The target was ribosome-binding factor A from unclassified Candidatus Dependentiae.

Target sequence: MKSVSEIKRARKESQLQRVVSQLLLEQTLDDPILKGIFVNRAELNPKKTVCTVLFYSELGKEHFEKILQHLILYKPSLRSAIAREVPGRYTPDIVFRYDDQLIKQLALENLIESLKD

Starting binder sequence: DENEEHSLSRNEFERLFQRLYYLVKEKGSEKLARELRRFLREVRASNHNDYLSRVNVERFVSFIKRVLSQ

Modelled complex:
């Protein structure tokens, strides 16, 4: 059985993941340097002070590392938007990392191919 | 296959949206690009869970059909 503290952290983590992913997409949508970069998931540390946003790159980890310094420029506007939209007294620090886990490909590639037709 | 309870997760939507958006930009359809950006803001404003509502899925499919019909 999970503790009340663990349940609350998991709910906050899920909320942050949703909000961060959507905000970042909207803020970076017209930035071609970030094309092919996607938020895969987000993790909140046990103290809820740091939210690690985990990315996937279609061109791999090396590509993500090349554009990371550019991506970091979005942190202030992202944190500001999170503070406005996510209930809570404090907004966690945001850290960007590559998701080193193998990422399962869904049937997404087939749907994308249908967009070309 | 057994994960059919929701038609489109947020992650799936965002990946497809980015692809659709860049395809529209390549075709030079500024009107569709503006409509897609507005739609994205509306989805964010109305989001309450990790899945798009059925109404928003239907709207997104309509955009896809419009792009494919060109």
């Amino acid at each position: 059985m999970k503790s009340v503290s663990e349940i609350k952290r998991a709910r906050k983590e899920s909320q942050l993941q949703r909000v961060v992913s959507q905000l970042l997409l909207e803020q970076t949508l017209d930035d071609p340097i970030l094309k092919g970069i996607f938020v895969n998931r987000a993790e909140l540390n046990p103290k809820k002070t740091v939210c690690t946003v985990l990315f996937y790159s279609e061109l791999g980890k090396e590509h993500f590392e090349k554009i990371l310094q550019h991506l970091i420029l979005y942190k202030p506007s992202l944190r500001s938007a999170i503070a406005r939209e996510v209930p809570g007294r404090y907004t966690p620090d945001i850290v960007f990392r590559y998701d080193d886990q193998l990422i399962k490909q869904l049937a997404l590639e087939n749907l994308i191919e249908s967009l070309k037709d | 296959d057994e994960n059919e309870e929701h038609s489109l997760s947020r992650n799936e939507f965002e990946r497809l949206f980015q692809r659709l958006y860049y395809l529209v930009k390549e075709k030079g359809s500024e009107k569709l690009a503006r409509e897609l950006r507005r739609f994205l803001r509306e989805v964010r404003a109305s989001n309450h869970n990790d899945y798009l509502s059925r109404v928003n899925v239907e709207r997104f499919v309509s955009f896809i059909k419009r792009v494919l019909s060109q």

Every structure and every verdict on binding here came from a computed prediction of the interface, not from a measurement.

The first candidate carried p.Glu12Phe, in the binder's first helix, and ranked about level with the starting design. Glu12 had only grazed the target's Leu108, and the phenylalanine found no lasting partner. An aromatic ring usually needs a surface to lie against, and this position apparently offered none. The starting design remained the reference, the design that each candidate had to beat.

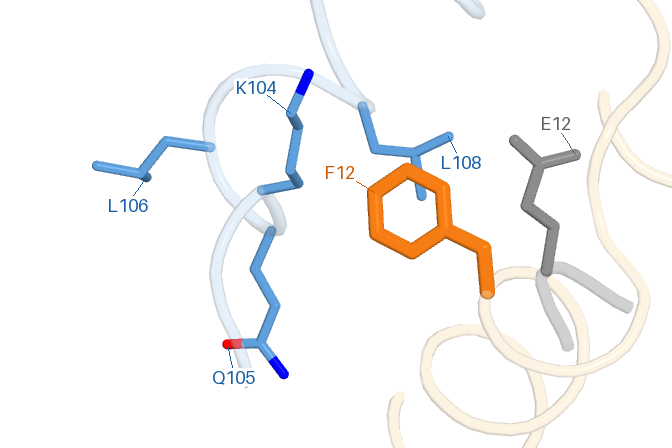
The p.Glu12Phe site near target Lys104, Gln105, Leu106 and Leu108, with the old side chain in gray, the new one in orange and target residues in blue. Dashes in these pictures mark polar contacts in a single prediction; the description keeps to bonds found in a majority of the models.

With p.Arg19Met, in the same helix, the binder was predicted to bind more weakly. Arg19 had formed a salt bridge with the target's Glu58 and rested against its Ile112. The mutant could not be placed reliably on the target, so its contacts were unknown. Methionine keeps a long, flexible chain but has no charge, and the loss of positive charge may have been the cost. The reference was unchanged.

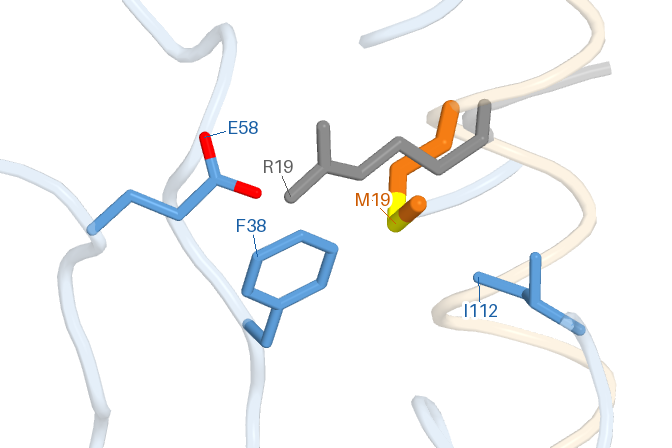
The p.Arg19Met site, with target Phe38, Glu58 and Ile112.

Next came p.Leu40Val, in the second helix, which ranked far worse. Leu40 had nestled against Leu25 and Glu26 on a target helix, whereas the valine design yielded no trustworthy arrangement of the complex. Valine is shorter and branches close to the backbone, so it plausibly could not fill the same space, and it is also less at home in a helix. Leucine stayed.

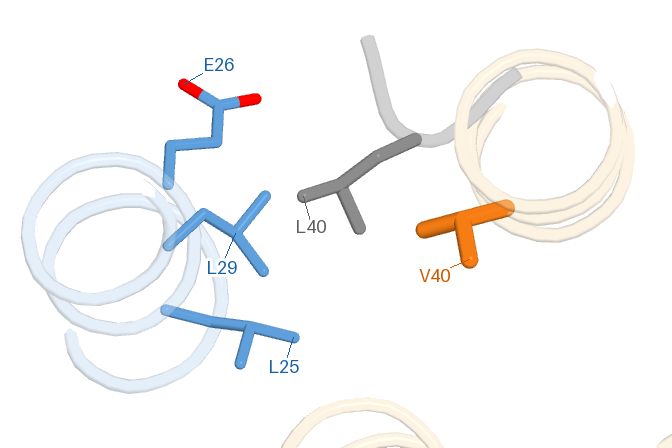
The p.Leu40Val site, with target Leu25, Glu26 and Leu29.

Two mutations in the first helix, p.Asn11Met and p.Leu20Glu, were made together, and the modelled interaction got stronger. Asn11 had hydrogen-bonded to the backbone of the target's Asn40. Methionine instead lay against Val39 and Asn40 of that target strand, while position 20 had no persistent contact as either leucine or glutamate. Elsewhere, binder Gln18 and Tyr22 gained contact with target Leu29, and hydrogen bonds were lost from binder Glu14 to target Ser21 and from binder Arg15 to target Asn40.

New nonpolar contact may have outweighed the lost polar bonds, but neither mutation was tested alone, so the credit could not be divided. Both were carried into the new reference.

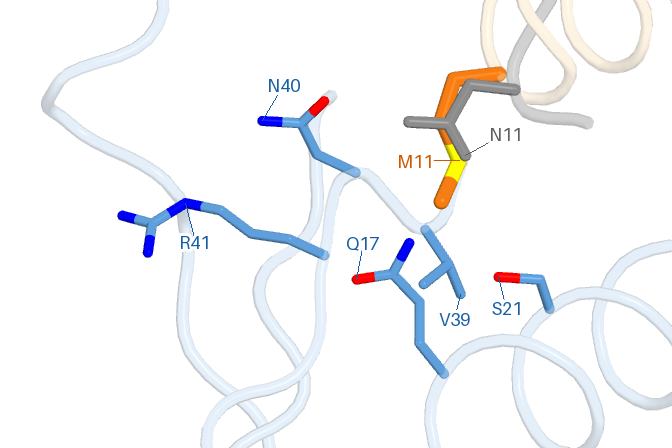
The p.Asn11Met site, with target Gln17, Ser21, Val39, Asn40 and Arg41.

Pairing p.Gln18Thr in the first helix with p.Leu40Val in the second made the design much less likely to bind, by the model. Binder Gln18 had hydrogen-bonded to the target's Thr28 and to the backbone of its Gly36 and Ile37, while touching its Leu29 and Phe38. Binder Leu40 had leaned on target Leu25. No dependable pose emerged for the double mutant. Threonine might be too short to replace the glutamine, but the valine had already done great harm alone, so this result said little about position 18. Neither mutation was kept.

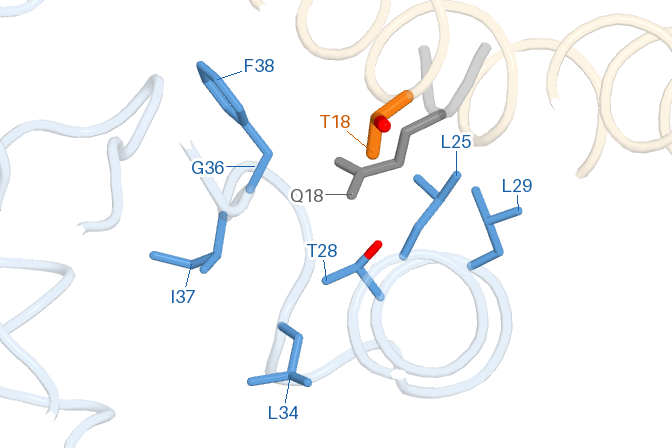
The p.Gln18Thr site, with target Leu25, Thr28, Leu29, Leu34, Gly36, Ile37 and Phe38.

The mutation p.Leu16Phe, in the first helix, left the ranking essentially unchanged. Leu16 had touched Leu111 and Ile112 near the target's C-terminus. Phenylalanine held neither, and Ile64 and Leu68 of the binder's third helix also parted from target Leu115. Meanwhile, binder Arg10 gained contact with target Ser21 and hydrogen bonds to the backbone of target Val39 and Asn40. Either the gains offset the losses or the target's C-terminal stretch contributed little. The reference kept Leu16.

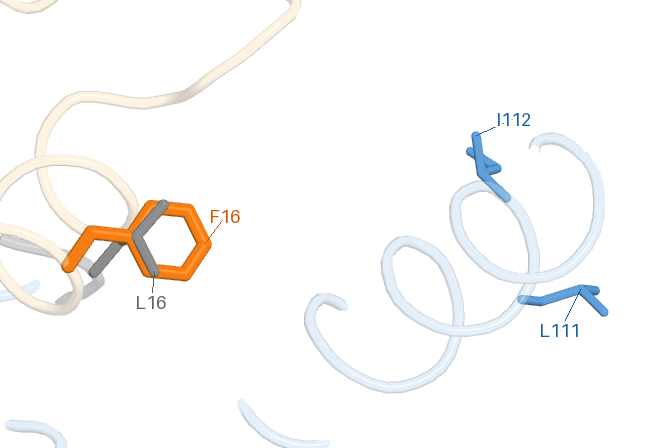
The p.Leu16Phe site, with target Leu111 and Ile112.

A candidate bearing p.Glu14Leu, also in the first helix, was predicted to bind more tightly. In the reference, Glu14 had touched only the target's Leu25, whereas leucine fitted against Ser21, Gln22 and Leu25 along the target helix. Burying a carboxylate without a polar partner is costly, so a nonpolar side chain probably suited this spot better.

The binder's neighboring residues adjusted too. Arg10 gained a hydrogen bond to target Gln22, and Met11 reached target Ser21. Binder Gln18 moved against the target's Leu25 and let go of its Thr28, Leu29 and Gly36. This candidate became the reference.

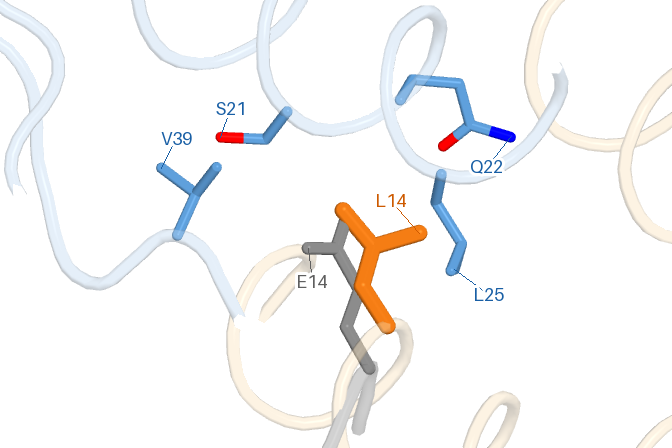
The p.Glu14Leu site, with target Ser21, Gln22, Leu25 and Val39.

One turn along the helix, p.Phe17Met weakened the modelled interaction sharply. Phe17 had rested on Leu29 in a target loop, but methionine made no consistent contact, and the whole binder shifted. Its Arg10 left the target's Arg18 and Gln22, its Met11 met target Phe38, and its Glu12 met target Lys104 and Gln105. The broad, rigid ring may have helped seat the binder in a way that a flexible chain could not. Phenylalanine was retained.

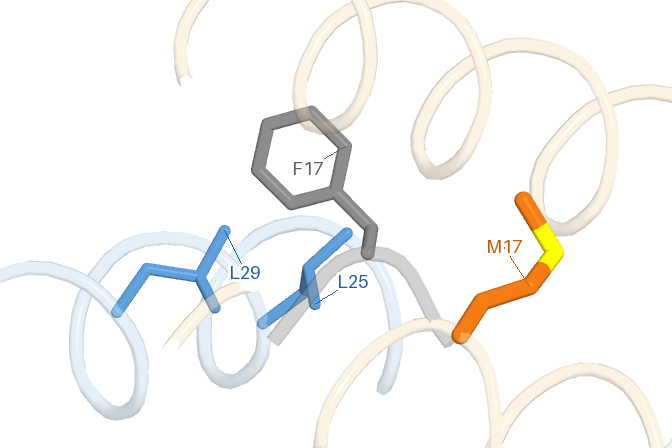
The p.Phe17Met site, with target Leu25 and Leu29.

After p.Arg10Tyr, near the start of the first helix, the design ranked far better. Arg10 had hydrogen-bonded to the target's Gln22, but it had also lain against the target's Arg18, bringing like charges close together. Tyrosine kept a hydrogen bond to Gln22 and set its ring against both target residues. It probably relieved the repulsion while offering a flat face that suits an arginine neighbor. Binder Gln18 also gained contact with target Phe38, as did binder Leu40 with target Gln22. Tyr10 was carried forward in the new reference.

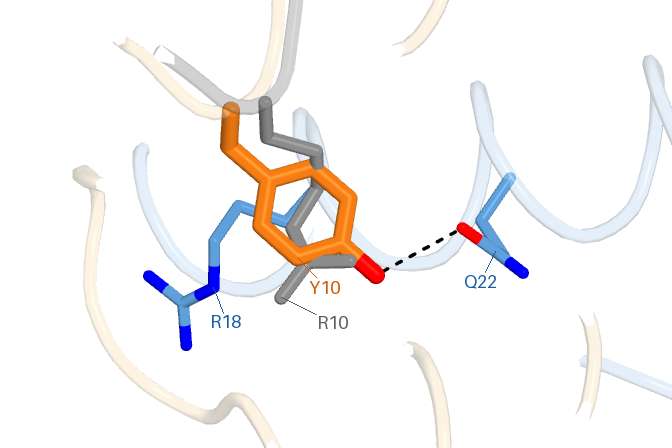
The p.Arg10Tyr site, with target Arg18 and Gln22.

At the same position, p.Tyr10Phe gave a binder predicted to bind more weakly than the tyrosine version. The ring still lay against the target's Arg18 and Gln22, but the hydrogen bond to Gln22 was gone. Since the two side chains differ only by a hydroxyl, the comparison suggested that this group added something beyond the ring's contact. Tyrosine stayed.

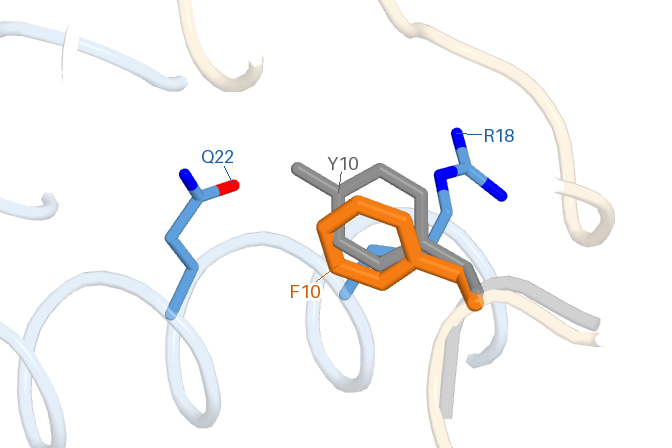
The p.Tyr10Phe site, with target Arg18 and Gln22.

The substitution p.Arg19Lys, in the first helix, made no appreciable difference to predicted binding. Arg19 had touched the target's Phe38 and formed a salt bridge with its Glu58, and lysine maintained neither contact. That particular bridge therefore seemed dispensable. Together with the poorer showing of methionine in an earlier background, this hinted that positive charge mattered more than a fixed pairing, although the contacts alone could not establish it. The reference kept arginine.

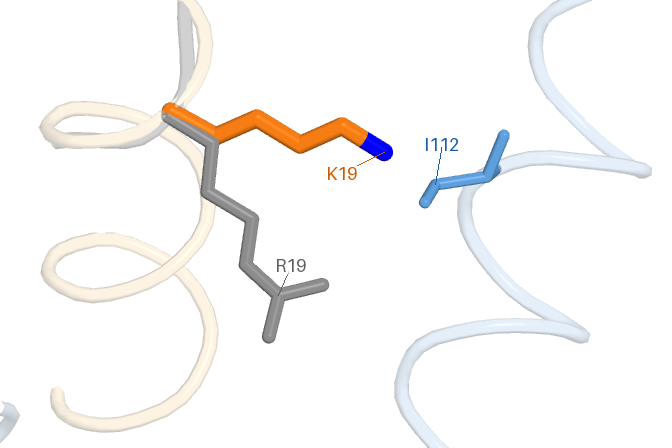
The p.Arg19Lys site, with target Ile112 and the old binder superimposed on the new pose.

The next candidate combined p.Lys25Tyr in the first helix with p.Leu40Tyr in the second, and it was far less likely to bind, by the model. Binder Lys25 had formed a salt bridge with target Asp30, whereas tyrosine only brushed Asp30 and Pro32. At binder position 40, tyrosine still met the target's Leu25 and Glu26 but lost leucine's contact and backbone hydrogen bond with target Gln22. Binder Met11, Tyr21 and Arg44 also lost touch with target Val39, Asp30 and Gln22, respectively. The missing charge, the added bulk or both could have been responsible, and both mutations were dropped.

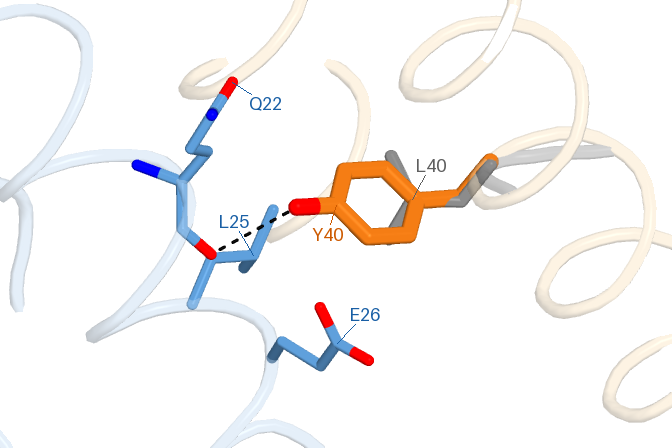
The p.Leu40Tyr site, with target Gln22, Leu25 and Glu26 and the old binder superimposed on the new pose.

On its own, p.Leu40Phe ranked much worse. Like leucine, the ring touched the target's Gln22, Leu25 and Glu26, but the backbone hydrogen bond with Gln22 disappeared. Further along the binder, Arg44 lost target Leu23, and His48 lost its backbone hydrogen bond with target Arg18. New contacts from binder Arg15 to target Gln105, and from binder Tyr22 to the backbone of target Thr28 and Asp31, did not compensate. The larger side chain may have nudged the second helix out of place, suggesting that shape mattered here as well as hydrophobicity. Leu40 was retained.

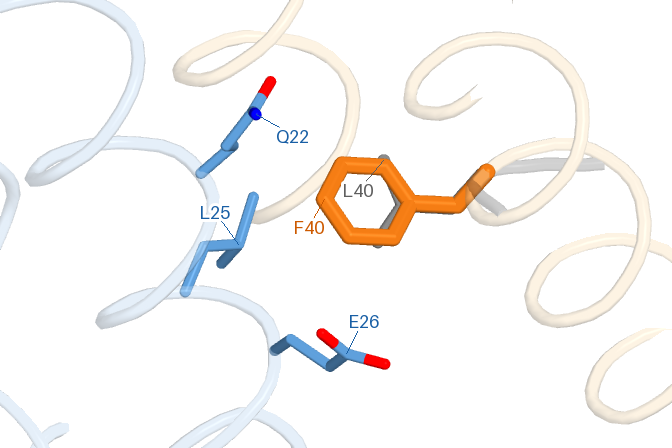
The p.Leu40Phe site, with target Gln22, Leu25 and Glu26 and the old binder superimposed on the new pose.

The modelled interaction got much weaker with p.Arg44Gln, in the second helix. Arg44 had stretched along the target's Gln22 and Leu23 and formed salt bridges with its Glu26 and Glu85. The shorter, neutral glutamine reached only Gln22, to which it hydrogen-bonded. Binder Arg37 gained contact with target Leu29, but leaving the acidic pair without its positive partner probably cost far more. The mutation was not kept.

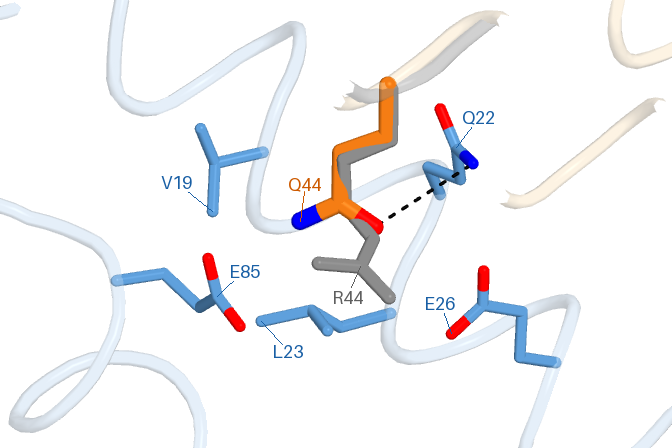
The p.Arg44Gln site, with target Val19, Gln22, Leu23, Glu26 and Glu85 and the old binder superimposed on the new pose.

When p.Leu40Val was made in the current reference, it again ranked far worse. This time the contacts could be read: valine only skimmed the target's Gln22 and Glu26, and it lost both the contact with target Leu25 and the backbone hydrogen bond with Gln22. Binder Arg37 picked up target Leu29 and the backbone of target Glu26, without rescuing the design. Smaller and larger replacements had both fared badly, which pointed to a site closely matched to leucine. The reference stood.

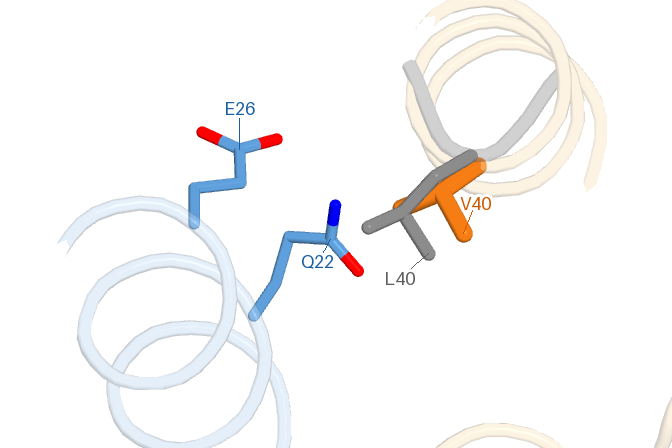
The p.Leu40Val site, with target Gln22 and Glu26 and the old binder superimposed on the new pose.

With p.Tyr21Trp, in the first helix, the design was about as likely to bind as before, by the model. Tyr21 had lain against the target's Leu29 and Asp30 and hydrogen-bonded to Asp30. Tryptophan gave up Asp30 but stayed on Leu29 and hydrogen-bonded to its backbone. Binder Arg37 gained contact with target Leu29 while binder Phe17 lost it, and binder Gln18 lost target Phe38. The exchange looked roughly even, as though the target loop could accept either aromatic hydrogen-bond donor. Tyrosine remained.

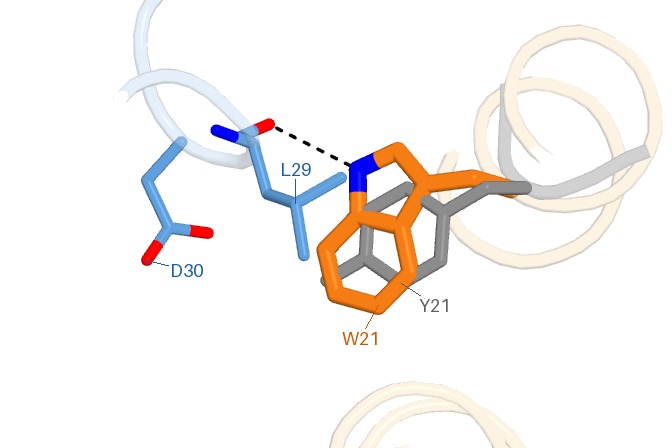
The p.Tyr21Trp site, with target Leu29 and Asp30.

A binder carrying p.Arg44Lys was predicted to bind more weakly. Lysine preserved the salt bridges to the target's Glu26 and Glu85, but it lost arginine's contact with target Leu23 and no longer lay closely against Glu85. The penalty was smaller than with glutamine, suggesting that charge supplied part of this position's value and arginine's longer reach and broad, flat tip supplied more. Arg44 was kept.

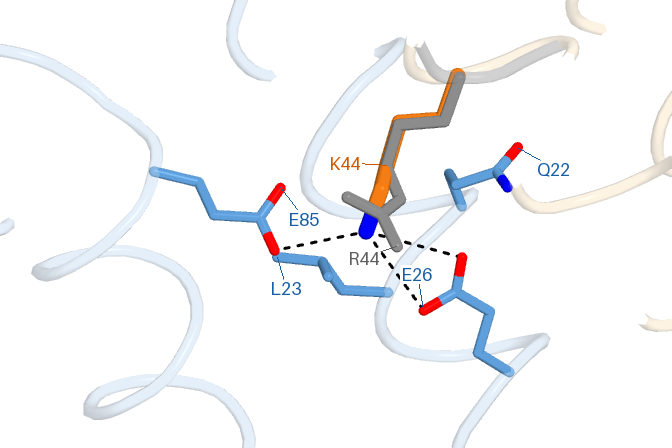
The p.Arg44Lys site, with target Gln22, Leu23, Glu26 and Glu85 and the old binder superimposed on the new pose.

The best design overall was thus the reference established by p.Arg10Tyr, which also carried p.Asn11Met, p.Glu14Leu and p.Leu20Glu. It ranked far better than the starting design, and its interface was predicted with confidence.

Final binder sequence: DENEEHSLSYMEFLRLFQREYYLVKEKGSEKLARELRRFLREVRASNHNDYLSRVNVERFVSFIKRVLSQ

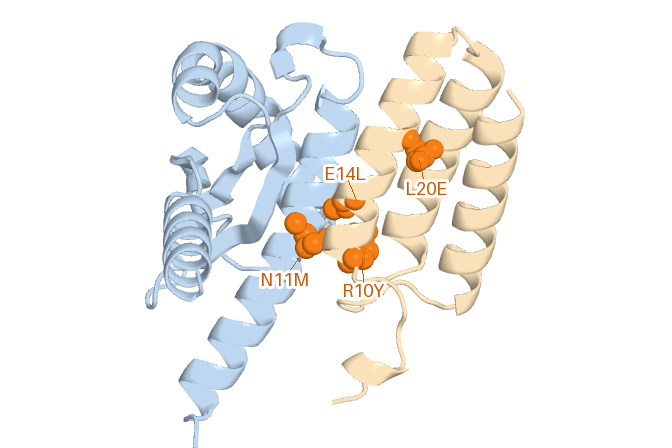
The whole final complex, with the target in pale blue, the binder in pale orange and the side chains that differ from the start as orange spheres.

Taken together, the predictions favored a binder that closely covered the target helix from Gln17 to Glu26. On the binder, this meant a ring with a hydroxyl at position 10, facing target Arg18 and Gln22, and leucines at 14 and 40, beside target Gln22 and Leu25. Arginine was preferred at 44, where it engaged target Glu26 and Glu85, and phenylalanine at 17, against target Leu29. Binder position 21 accepted tyrosine or tryptophan, and position 19 accepted arginine or lysine. Binder Met11 near target Val39, Gln18 against the target strand and Lys25 beside target Asp30 belonged to the favored interface, though their separate contributions were unresolved.

The predictions disfavored a positive charge at binder position 10, glutamate at 14, methionine at 17 or 19, a smaller or aromatic residue at 40, and a shorter or neutral side chain at 44. Adding phenylalanine at 12 or 16, toward the target's C-terminal stretch, brought no predicted benefit.